A glutamate stands out at this site, flanked by leucines and a proline in a loop between two helices. It belongs to the target, a DUF465 domain-containing protein from Paracoccaceae, and the binder is an antibody Fv.

Target sequence: MSHIPHDLVDDFPAEAARIHALKEKDSQFAKLMAEYAAVNEKVFRAESLLEPTATDHEHDLRKLRLRLKDQIWAALRAA

Starting design: VH: QVQLQQPGAELVKPGASVKLSCKASGYRFILFAMNWVKQRPGQGLEWIGNIYPVSGRTNYNEKFKRKATLTVDTSSSTAYMQLSSLTSDDSAVYYCVRLAEPSDPDDYWGQGTLVTVSA VL: DIVMTQAAPSVSVTPGESVSISCRSSKSLLLPNGGNALYWFLQRPGQSPQLLIYRASNRYSGVPDRFSGSGSGTAFTLRISRVEAEDVGVYYCLQGRQLPLTFGAGTKLELK

Computed backbone of the complex, before any changes:
Amino acid sequence: MSHIPHDLVDDFPAEAARIHALKEKDSQFAKLMAEYAAVNEKVFRAESLLEPTATDHEHDLRKLRLRLKDQIWAALRAA
Amino acid sequence: QVQLQQPGAELVKPGASVKLSCKASGYRFILFAMNWVKQRPGQGLEWIGNIYPVSGRTNYNEKFKRKATLTVDTSSSTAYMQLSSLTSDDSAVYYCVRLAEPSDPDDYWGQGTLVTVSA
Amino acid sequence: DIVMTQAAPSVSVTPGESVSISCRSSKSLLLPNGGNALYWFLQRPGQSPQLLIYRASNRYSGVPDRFSGSGSGTAFTLRISRVEAEDVGVYYCLQGRQLPLTFGAGTKLELK
Repeated sequence: MSHIPHDLVDDFPAEAARIHALKEKDSQFAKLMAEYAAVNEKVFRAESLLEPTATDHEHDLRKLRLRLKDQIWAALRAA
Repeated sequence: QVQLQQPGAELVKPGASVKLSCKASGYRFILFAMNWVKQRPGQGLEWIGNIYPVSGRTNYNEKFKRKATLTVDTSSSTAYMQLSSLTSDDSAVYYCVRLAEPSDPDDYWGQGTLVTVSA
Repeated sequence: DIVMTQAAPSVSVTPGESVSISCRSSKSLLLPNGGNALYWFLQRPGQSPQLLIYRASNRYSGVPDRFSGSGSGTAFTLRISRVEAEDVGVYYCLQGRQLPLTFGAGTKLELK
């Protein structure tokens, strides 16, 4: 099974240990991580099957993924 | 367990409006389109339209564009369809549906709401 | 709009035998990746429709292997082998290739 791109470790490799630690101790951060993972999987599935009738929806999902990524980064900086 | 919960019946008068609800649970509501389908008694299925909760974007079958209005409340994971200027032709069962798509085969139907338009 | 045609409004079958239900589309349902955006549903009396076959030939989770889908482009077939009493109902095809989404008029399966 191929790796799903845009895993947070791919984007924040230096922060992998901090992400893991914060996820275990902060339930709101863990929820945010789960939301990111779900959006990322949905985007990956749509891109992999090339669904032409869902182009605007894919764009909107990518915007959500970016917003969640920014929230994750903000939470990491505040920790 | 995915569920799409709809009220069983609505009795309404001609010329009025009705707002049908569909409460989703068991999946991430914001990620998937919610579709609405009409079925008159003893007849086939008609797609009314859909809404993407992530954006509020809607698509309507032209046949229903002046009849139906689709909205969502993402905080309560609830989709709505308002039907306006009701006539006897609007008496039907209305389903909310997370329909299978090429990238996503999951398919979940509500139990349907029977709308009866009667004087 | 893509018109979906199920030419037979009904079919009758002896229990234990096989039946085929046809669906045709006015335009190709082929996706860029080579799949077909064609779906088969069964609506049993008094129930909501349920998905049987997705992307023309894939059985949905929990669907018995006596249901199979075939076809490509504009012509599709649902085959039901060893028909049982629980298979009675109306079978609909649906195209997901372009908006508006459109259903066939349905084919009612009855037992002889």

All structures and binding outcomes here are computational estimates, and none has been measured. Numbering is sequential along each chain and follows no antibody scheme. Binder residues are marked heavy or light, and all others are the target's.

At the start, CDR-H1 and CDR-H2 lie against the helices, while CDR-H3 and CDR-L1 meet the loop around that glutamate, E51. Each trial edits the template, meaning the best design so far, and is compared with it.

## Trial 1: heavy P102T, light L101R

Heavy P102 in CDR-H3 rests on E51, while light L101 in CDR-L3 has no consistent contact with the target. In this variant, predicted recognition of the target is better, and both edits enter the template.

Heavy T102 makes a backbone hydrogen bond to E51, plausibly because threonine has the amide hydrogen that proline lacks. Nearby packing shifts: heavy E101 meets E51, light L31 meets P52 and light P32 meets L50, while heavy S103 stops leaning on L49 and E51. Light R101 also makes no lasting contact, although its contribution cannot be separated out.

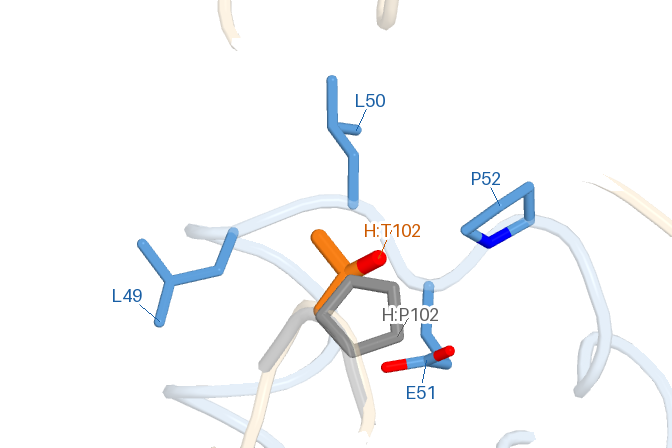
Heavy P102T, with the old side chain in gray, the new one in orange and target L49, L50, E51 and P52 in blue. These views use one predicted model apiece and draw its polar contacts as dashes; a bond that most other predictions lack is treated as absent in the text.

## Trial 2: heavy S55K and R57M

Both CDR-H2 residues sit against D60: heavy S55 hydrogen-bonds to it, and heavy R57 forms a salt bridge with it while also touching D56. If these edits are engineered into the binder, the target is expected to find it a looser partner. The template stays.

Heavy M57 keeps only the D56 contact. Heavy K55 touches D60 without a salt bridge and brings its positive charge near K63, and heavy V54 loses L64. The likely cost is that D60 loses both polar partners.

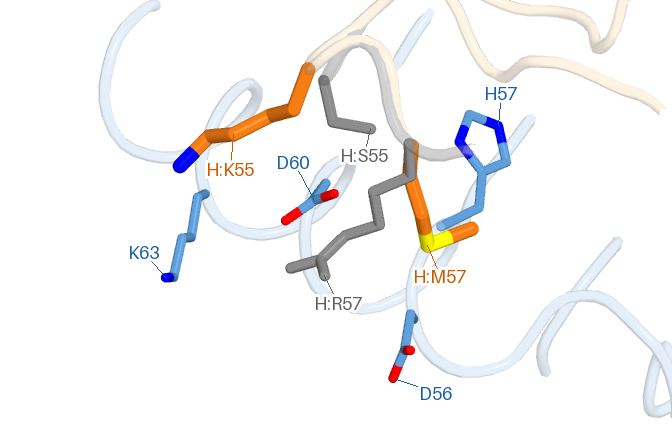
Heavy R57M and S55K beside target D56, H57, D60 and K63.

## Trial 3: heavy L31N, light P32W

Heavy L31 in CDR-H1 lies on A38 and V39 and makes a backbone hydrogen bond to H57. Light P32 in CDR-L1 touches L50. Under these edits, predicted affinity moves sharply downward, and neither is kept.

The variant cannot be placed reliably on the target, so its contacts are unknown. A polar asparagine probably suits the nonpolar helix patch poorly, though the bulky tryptophan could also crowd the loop.

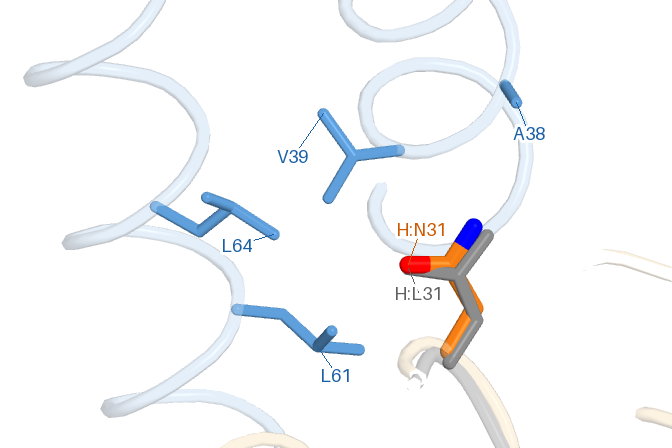
Heavy L31N with target A38, V39, L61 and L64.

## Trial 4: heavy T102I, light R97L

Heavy T102 bonds to E51 through its backbone, and light R97 in CDR-L3 only grazes P52 and T53. For predicted binding to the target, the pair is roughly neutral, so the template stays.

Heavy I102 keeps the bond, as expected of a main-chain interaction, and adds packing against E51 and P52. Light L31 loses P52, which may offset the gain. Light L97 remains at the margin.

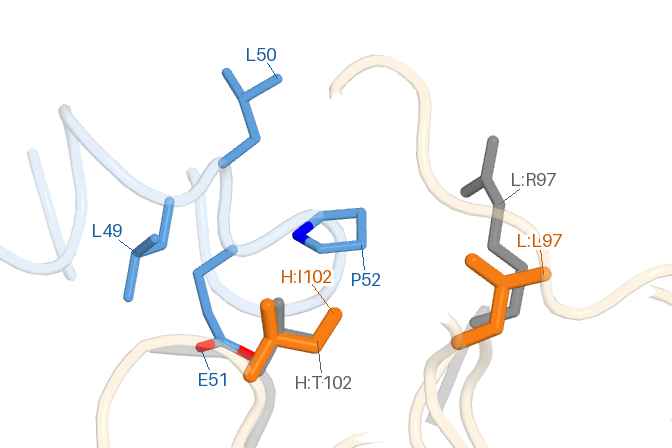
Heavy T102I and light R97L near target L49, L50, E51 and P52.

## Trial 5: heavy L31G, light G96P

Heavy L31 covers A38 and V39, while light G96 in CDR-L3 just brushes P52 and T53. In this variant, computed recognition of the target is far poorer, and the edits are dropped.

No dependable bound structure emerges. Glycine removes the side chain that covers the helix patch, and proline may distort CDR-L3. Either could account for the loss.

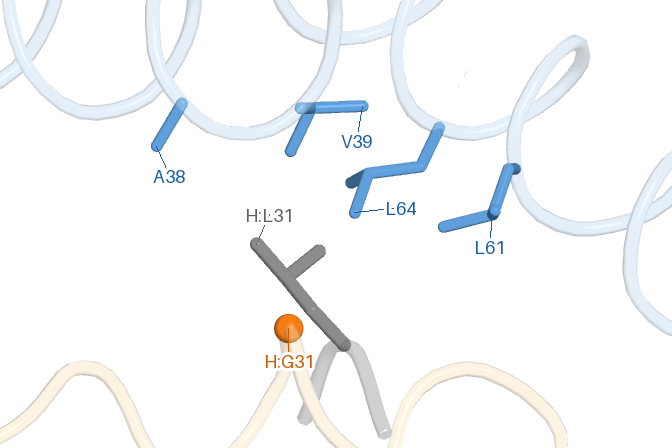
Heavy L31G with target A38, V39, L61 and L64.

## Trial 6: heavy L31E, R57S and S103T

Heavy L31 sits on A38 and V39, heavy R57 pairs with D60, and heavy S103 in CDR-H3 hydrogen-bonds to E51. With these edits built in, the target is predicted to find the binder a much looser partner. The template stands.

The binding geometry is too uncertain to read. A charge on the nonpolar patch and removal of the salt bridge are both plausible causes, and the effect of threonine's extra methyl group is unresolved.

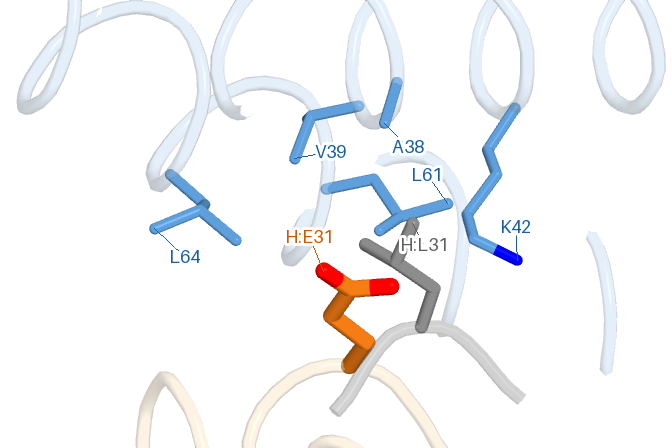
Heavy L31E among target A38, V39, K42, L61 and L64.

## Trial 7: heavy Y52G and V54R

In CDR-H2, heavy Y52 leans on H57 and heavy V54 on L64. Under these edits, modelled affinity moves downward, and the template is retained.

Heavy G52 hardly reaches H57. Heavy R54 keeps the L64 contact and engages D60 through a salt bridge and a bond to its backbone, but it sits near the positive R67. Meanwhile, heavy S55 and R57 lose their polar bonds to D60. The new arginine seems to displace existing partners, while glycine gives up the ring's packing.

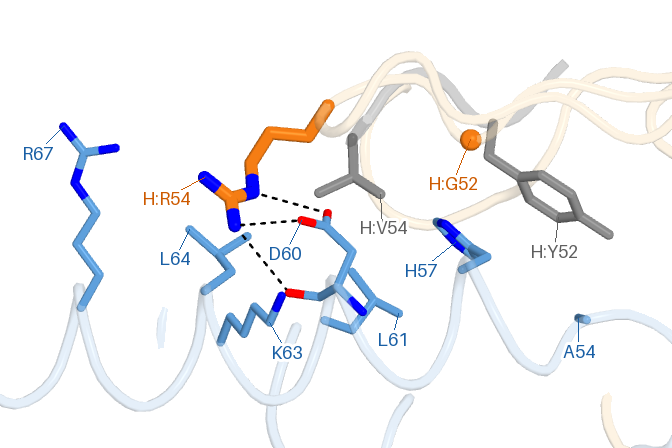
Heavy V54R and Y52G with target H57, D60, L64, R67 and their neighbours.

## Trial 8: heavy R57Y and S103A, light L99M

Heavy R57 touches D56 and pairs with D60, heavy S103 bonds to E51, and light L99 in CDR-L3 rests on T53. For predicted binding, this combination is strongly detrimental and is discarded.

There is no trustworthy model of the new contacts. Tyrosine cannot form the salt bridge and alanine lacks serine's hydroxyl, so two acidic target residues may lose partners at once.

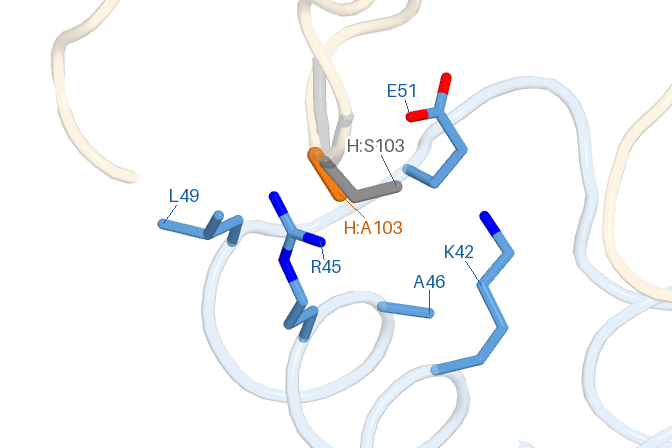
Heavy S103A, laid onto the earlier design's pose, with target K42, R45, A46, L49 and E51.

## Trial 9: heavy F32Y, T102P and D104E

Heavy F32 in CDR-H1 lies against K42, heavy T102 bonds to E51, and heavy D104 in CDR-H3 scarcely reaches K42 and R45. In this variant, predicted recognition is intact but about the same, so the template stays.

Heavy Y32 keeps K42 and hydrogen-bonds to R45, and the longer heavy E104 forms salt bridges with both. Heavy P102 trades the backbone bond for packing against E51, and heavy S103 regains its original packing. The new polar contacts may balance the lost bond, but no edit is tested alone.

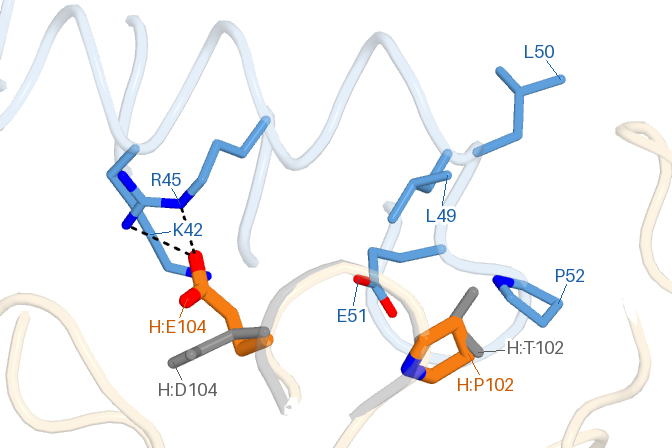
Heavy T102P and D104E with target K42, R45 and loop residues L49 to P52.

## Trial 10: heavy E101H, light L99G

Heavy E101 in CDR-H3, which pairs with K42 in the starting design, lies against the like-charged E51 in the template. Light L99 touches T53. If these edits are introduced, the target is expected to find the binder a far looser partner. Neither is carried forward.

The complex has no reliable predicted arrangement. Any relief of repulsion from E51 is apparently outweighed, perhaps by losing an acid near K42, the leucine on T53, or both.

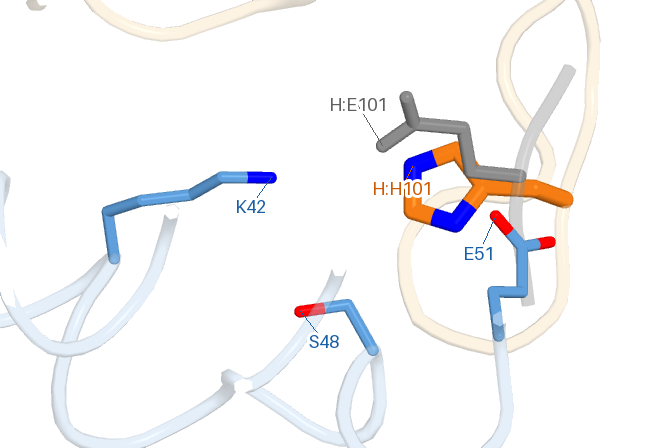
Heavy E101H beside target K42, S48 and E51.

## Trial 11: heavy L31S and F32I

These CDR-H1 neighbours share one helix, with heavy L31 on A38 and V39 and heavy F32 on K42. Under the two edits, computed affinity falls steeply, and the template stays.

The variant's position on the target is uncertain. Serine is small and polar, and isoleucine lacks a flat ring to lay against lysine. Every replacement of heavy L31 so far accompanies a large loss, which suggests a need for hydrophobic bulk, although each comes with other edits.

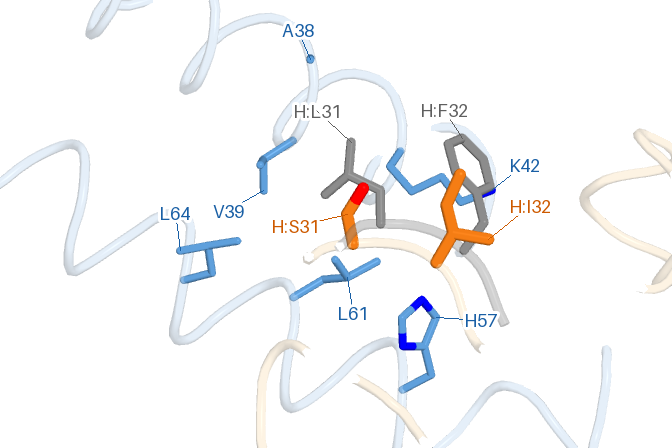
Heavy L31S and F32I with target A38, V39, K42, H57, L61 and L64.

## Trial 12: light Y60F and R97Y

Light Y60 in CDR-L2 makes no regular contact with the target, and light R97 skims P52 and T53. For predicted binding, the pair is beneficial, and both edits join the template.

Light F60 and Y97 are just as peripheral as the residues they replace, so the contacts do not explain the gain.

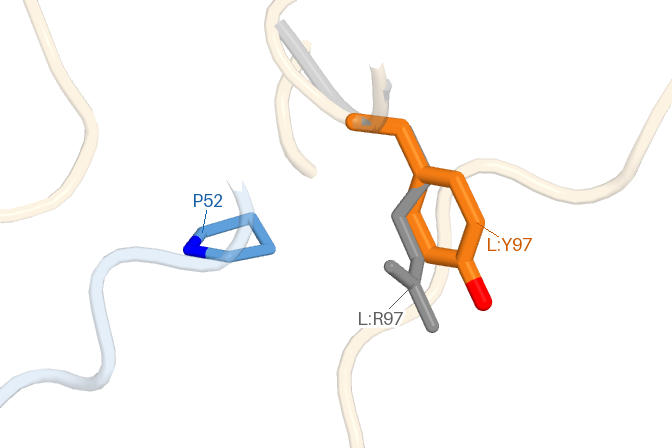
Light R97Y beside target P52.

## Trial 13: light L31R, N33L and Y97E

In CDR-L1, light L31 rests on P52 and light N33 hydrogen-bonds to the backbone of L49. Light Y97 grazes P52 and T53. In this variant, modelled recognition is poorer, and the edits are set aside.

Light R31 keeps P52 and bonds to the backbone of L50. Light L33 touches L50 but cannot make the bond to L49, and light P32 loses L50. Light E97 stays marginal. The original CDR-L1 probably fits the loop better, though an added acid near this already acidic region may also count.

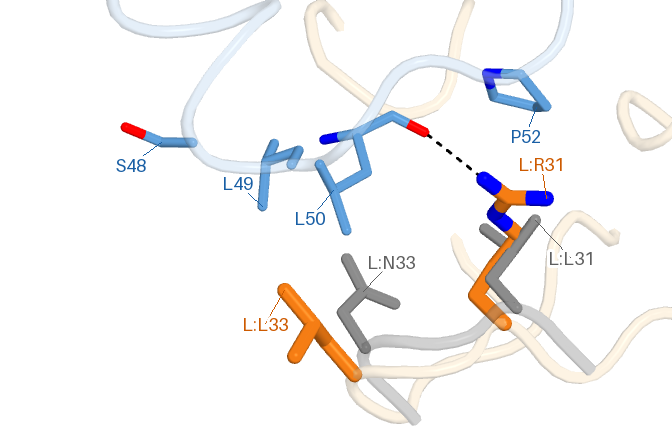
Light L31R and N33L with target S48, L49, L50 and P52.

## Trial 14: heavy R28V and Y52F

Heavy R28 in CDR-H1 touches A38. Heavy Y52 lies on H57 and, in this template, bonds to the backbone of T53. With these edits in place, the target is predicted to find the binder an essentially unchanged partner. The template stays.

Heavy V28 has no persistent contact, and heavy F52 loses the hydrogen bond but sits against D56 and H57. This suggests that the ring matters more than its hydroxyl, and that the arginine's contact is dispensable.

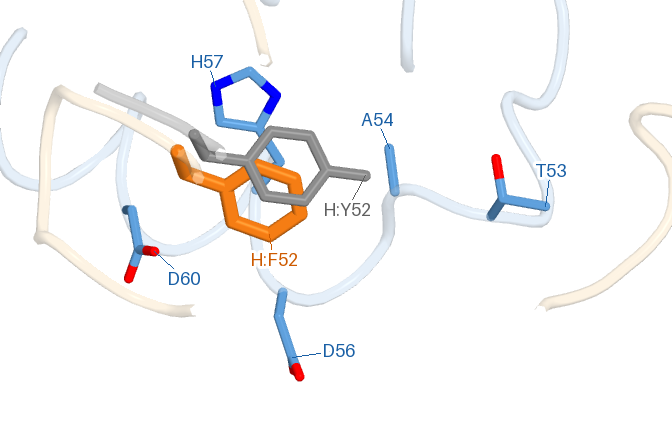
Heavy Y52F with target T53, A54, D56, H57 and D60.

## Trial 15: heavy R28K and D104N, light L99M

Heavy R28 touches A38, heavy D104 lies at the edge of K42, and light L99 rests on T53. Under these edits, predicted affinity moves downward, and none is kept.

Heavy K28 and light M99 preserve their contacts, while heavy N104 loses even the faint one with K42. Removing a negative charge near that lysine may weaken attraction, but the small contact change leaves the cause uncertain.

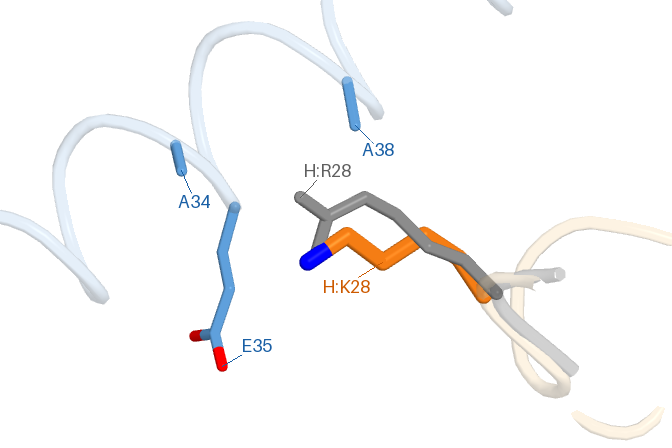
Heavy R28K near target A34, E35 and A38.

## Trial 16: heavy A33E and T102I, light Y97N

Heavy A33 in CDR-H1 has no stable target contact, heavy T102 bonds to E51, and light Y97 brushes P52 and T53. For predicted binding, the combination is beneficial, and all three edits enter the template.

Heavy E33 just reaches H57, heavy I102 keeps the backbone bond and packs against E51, and light N97 stays peripheral. Heavy L31 gains K42, heavy E101 moves away from E51, and heavy S103 loses its backbone bond to E51. Less repulsion between the glutamates and broader leucine packing may explain the gain. Heavy T102I is also part of the neutral trial 4, so it cannot take the credit alone.

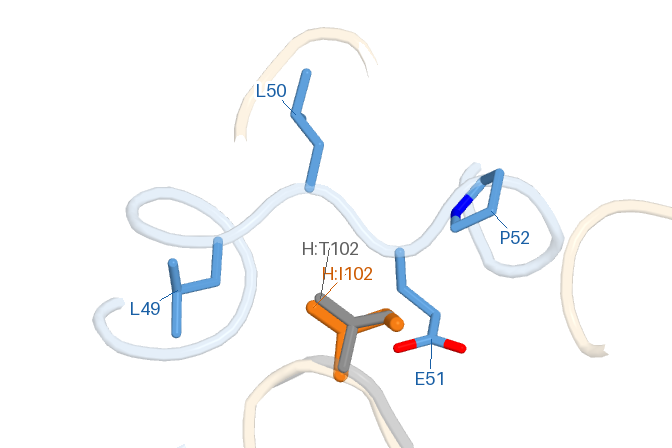
Heavy T102I with target L49, L50, E51 and P52.

## The resulting design

The best design comes from trial 16 and is predicted to bind far better than the start, with moderate confidence in its modelled interface. It carries heavy A33E and P102I, and light Y60F, R97N and L101R.

Final sequence: VH: QVQLQQPGAELVKPGASVKLSCKASGYRFILFEMNWVKQRPGQGLEWIGNIYPVSGRTNYNEKFKRKATLTVDTSSSTAYMQLSSLTSDDSAVYYCVRLAEISDPDDYWGQGTLVTVSA VL: DIVMTQAAPSVSVTPGESVSISCRSSKSLLLPNGGNALYWFLQRPGQSPQLLIYRASNRFSGVPDRFSGSGSGTAFTLRISRVEAEDVGVYYCLQGNQLPRTFGAGTKLELK

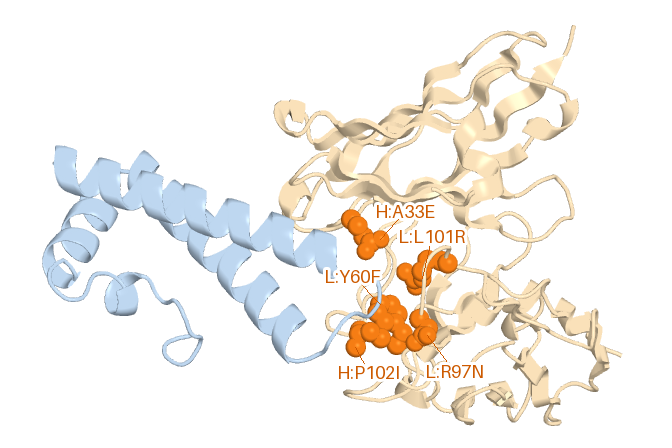
The whole final complex, with the target in pale blue, the binder in pale orange and side chains that differ from the start as orange spheres.

## What this target wants

Because every trial combines edits, preferences at single positions are inferences. On the helices, the predictions favor leucine at heavy 31 over A38 and V39, aromatic rings at heavy 32 and 52 against K42 and H57, and a compact hydrophobic residue at heavy 54 beside L64. They favor heavy S55 and R57 as partners for D60, and acids at heavy 101 and 104 near K42.

At the loop, they favor a residue at heavy 102 whose backbone can bond to E51, such as threonine or isoleucine, with light L31 on P52, light L99 on T53 and a polar light N33. Heavy 28 and light 97 appear more tolerant of change.

The predictions argue against small or polar residues at heavy 31, extra positive charge near K63 and R67, glycine in place of a packing side chain, and edits that take D60 away from its serine and arginine partners.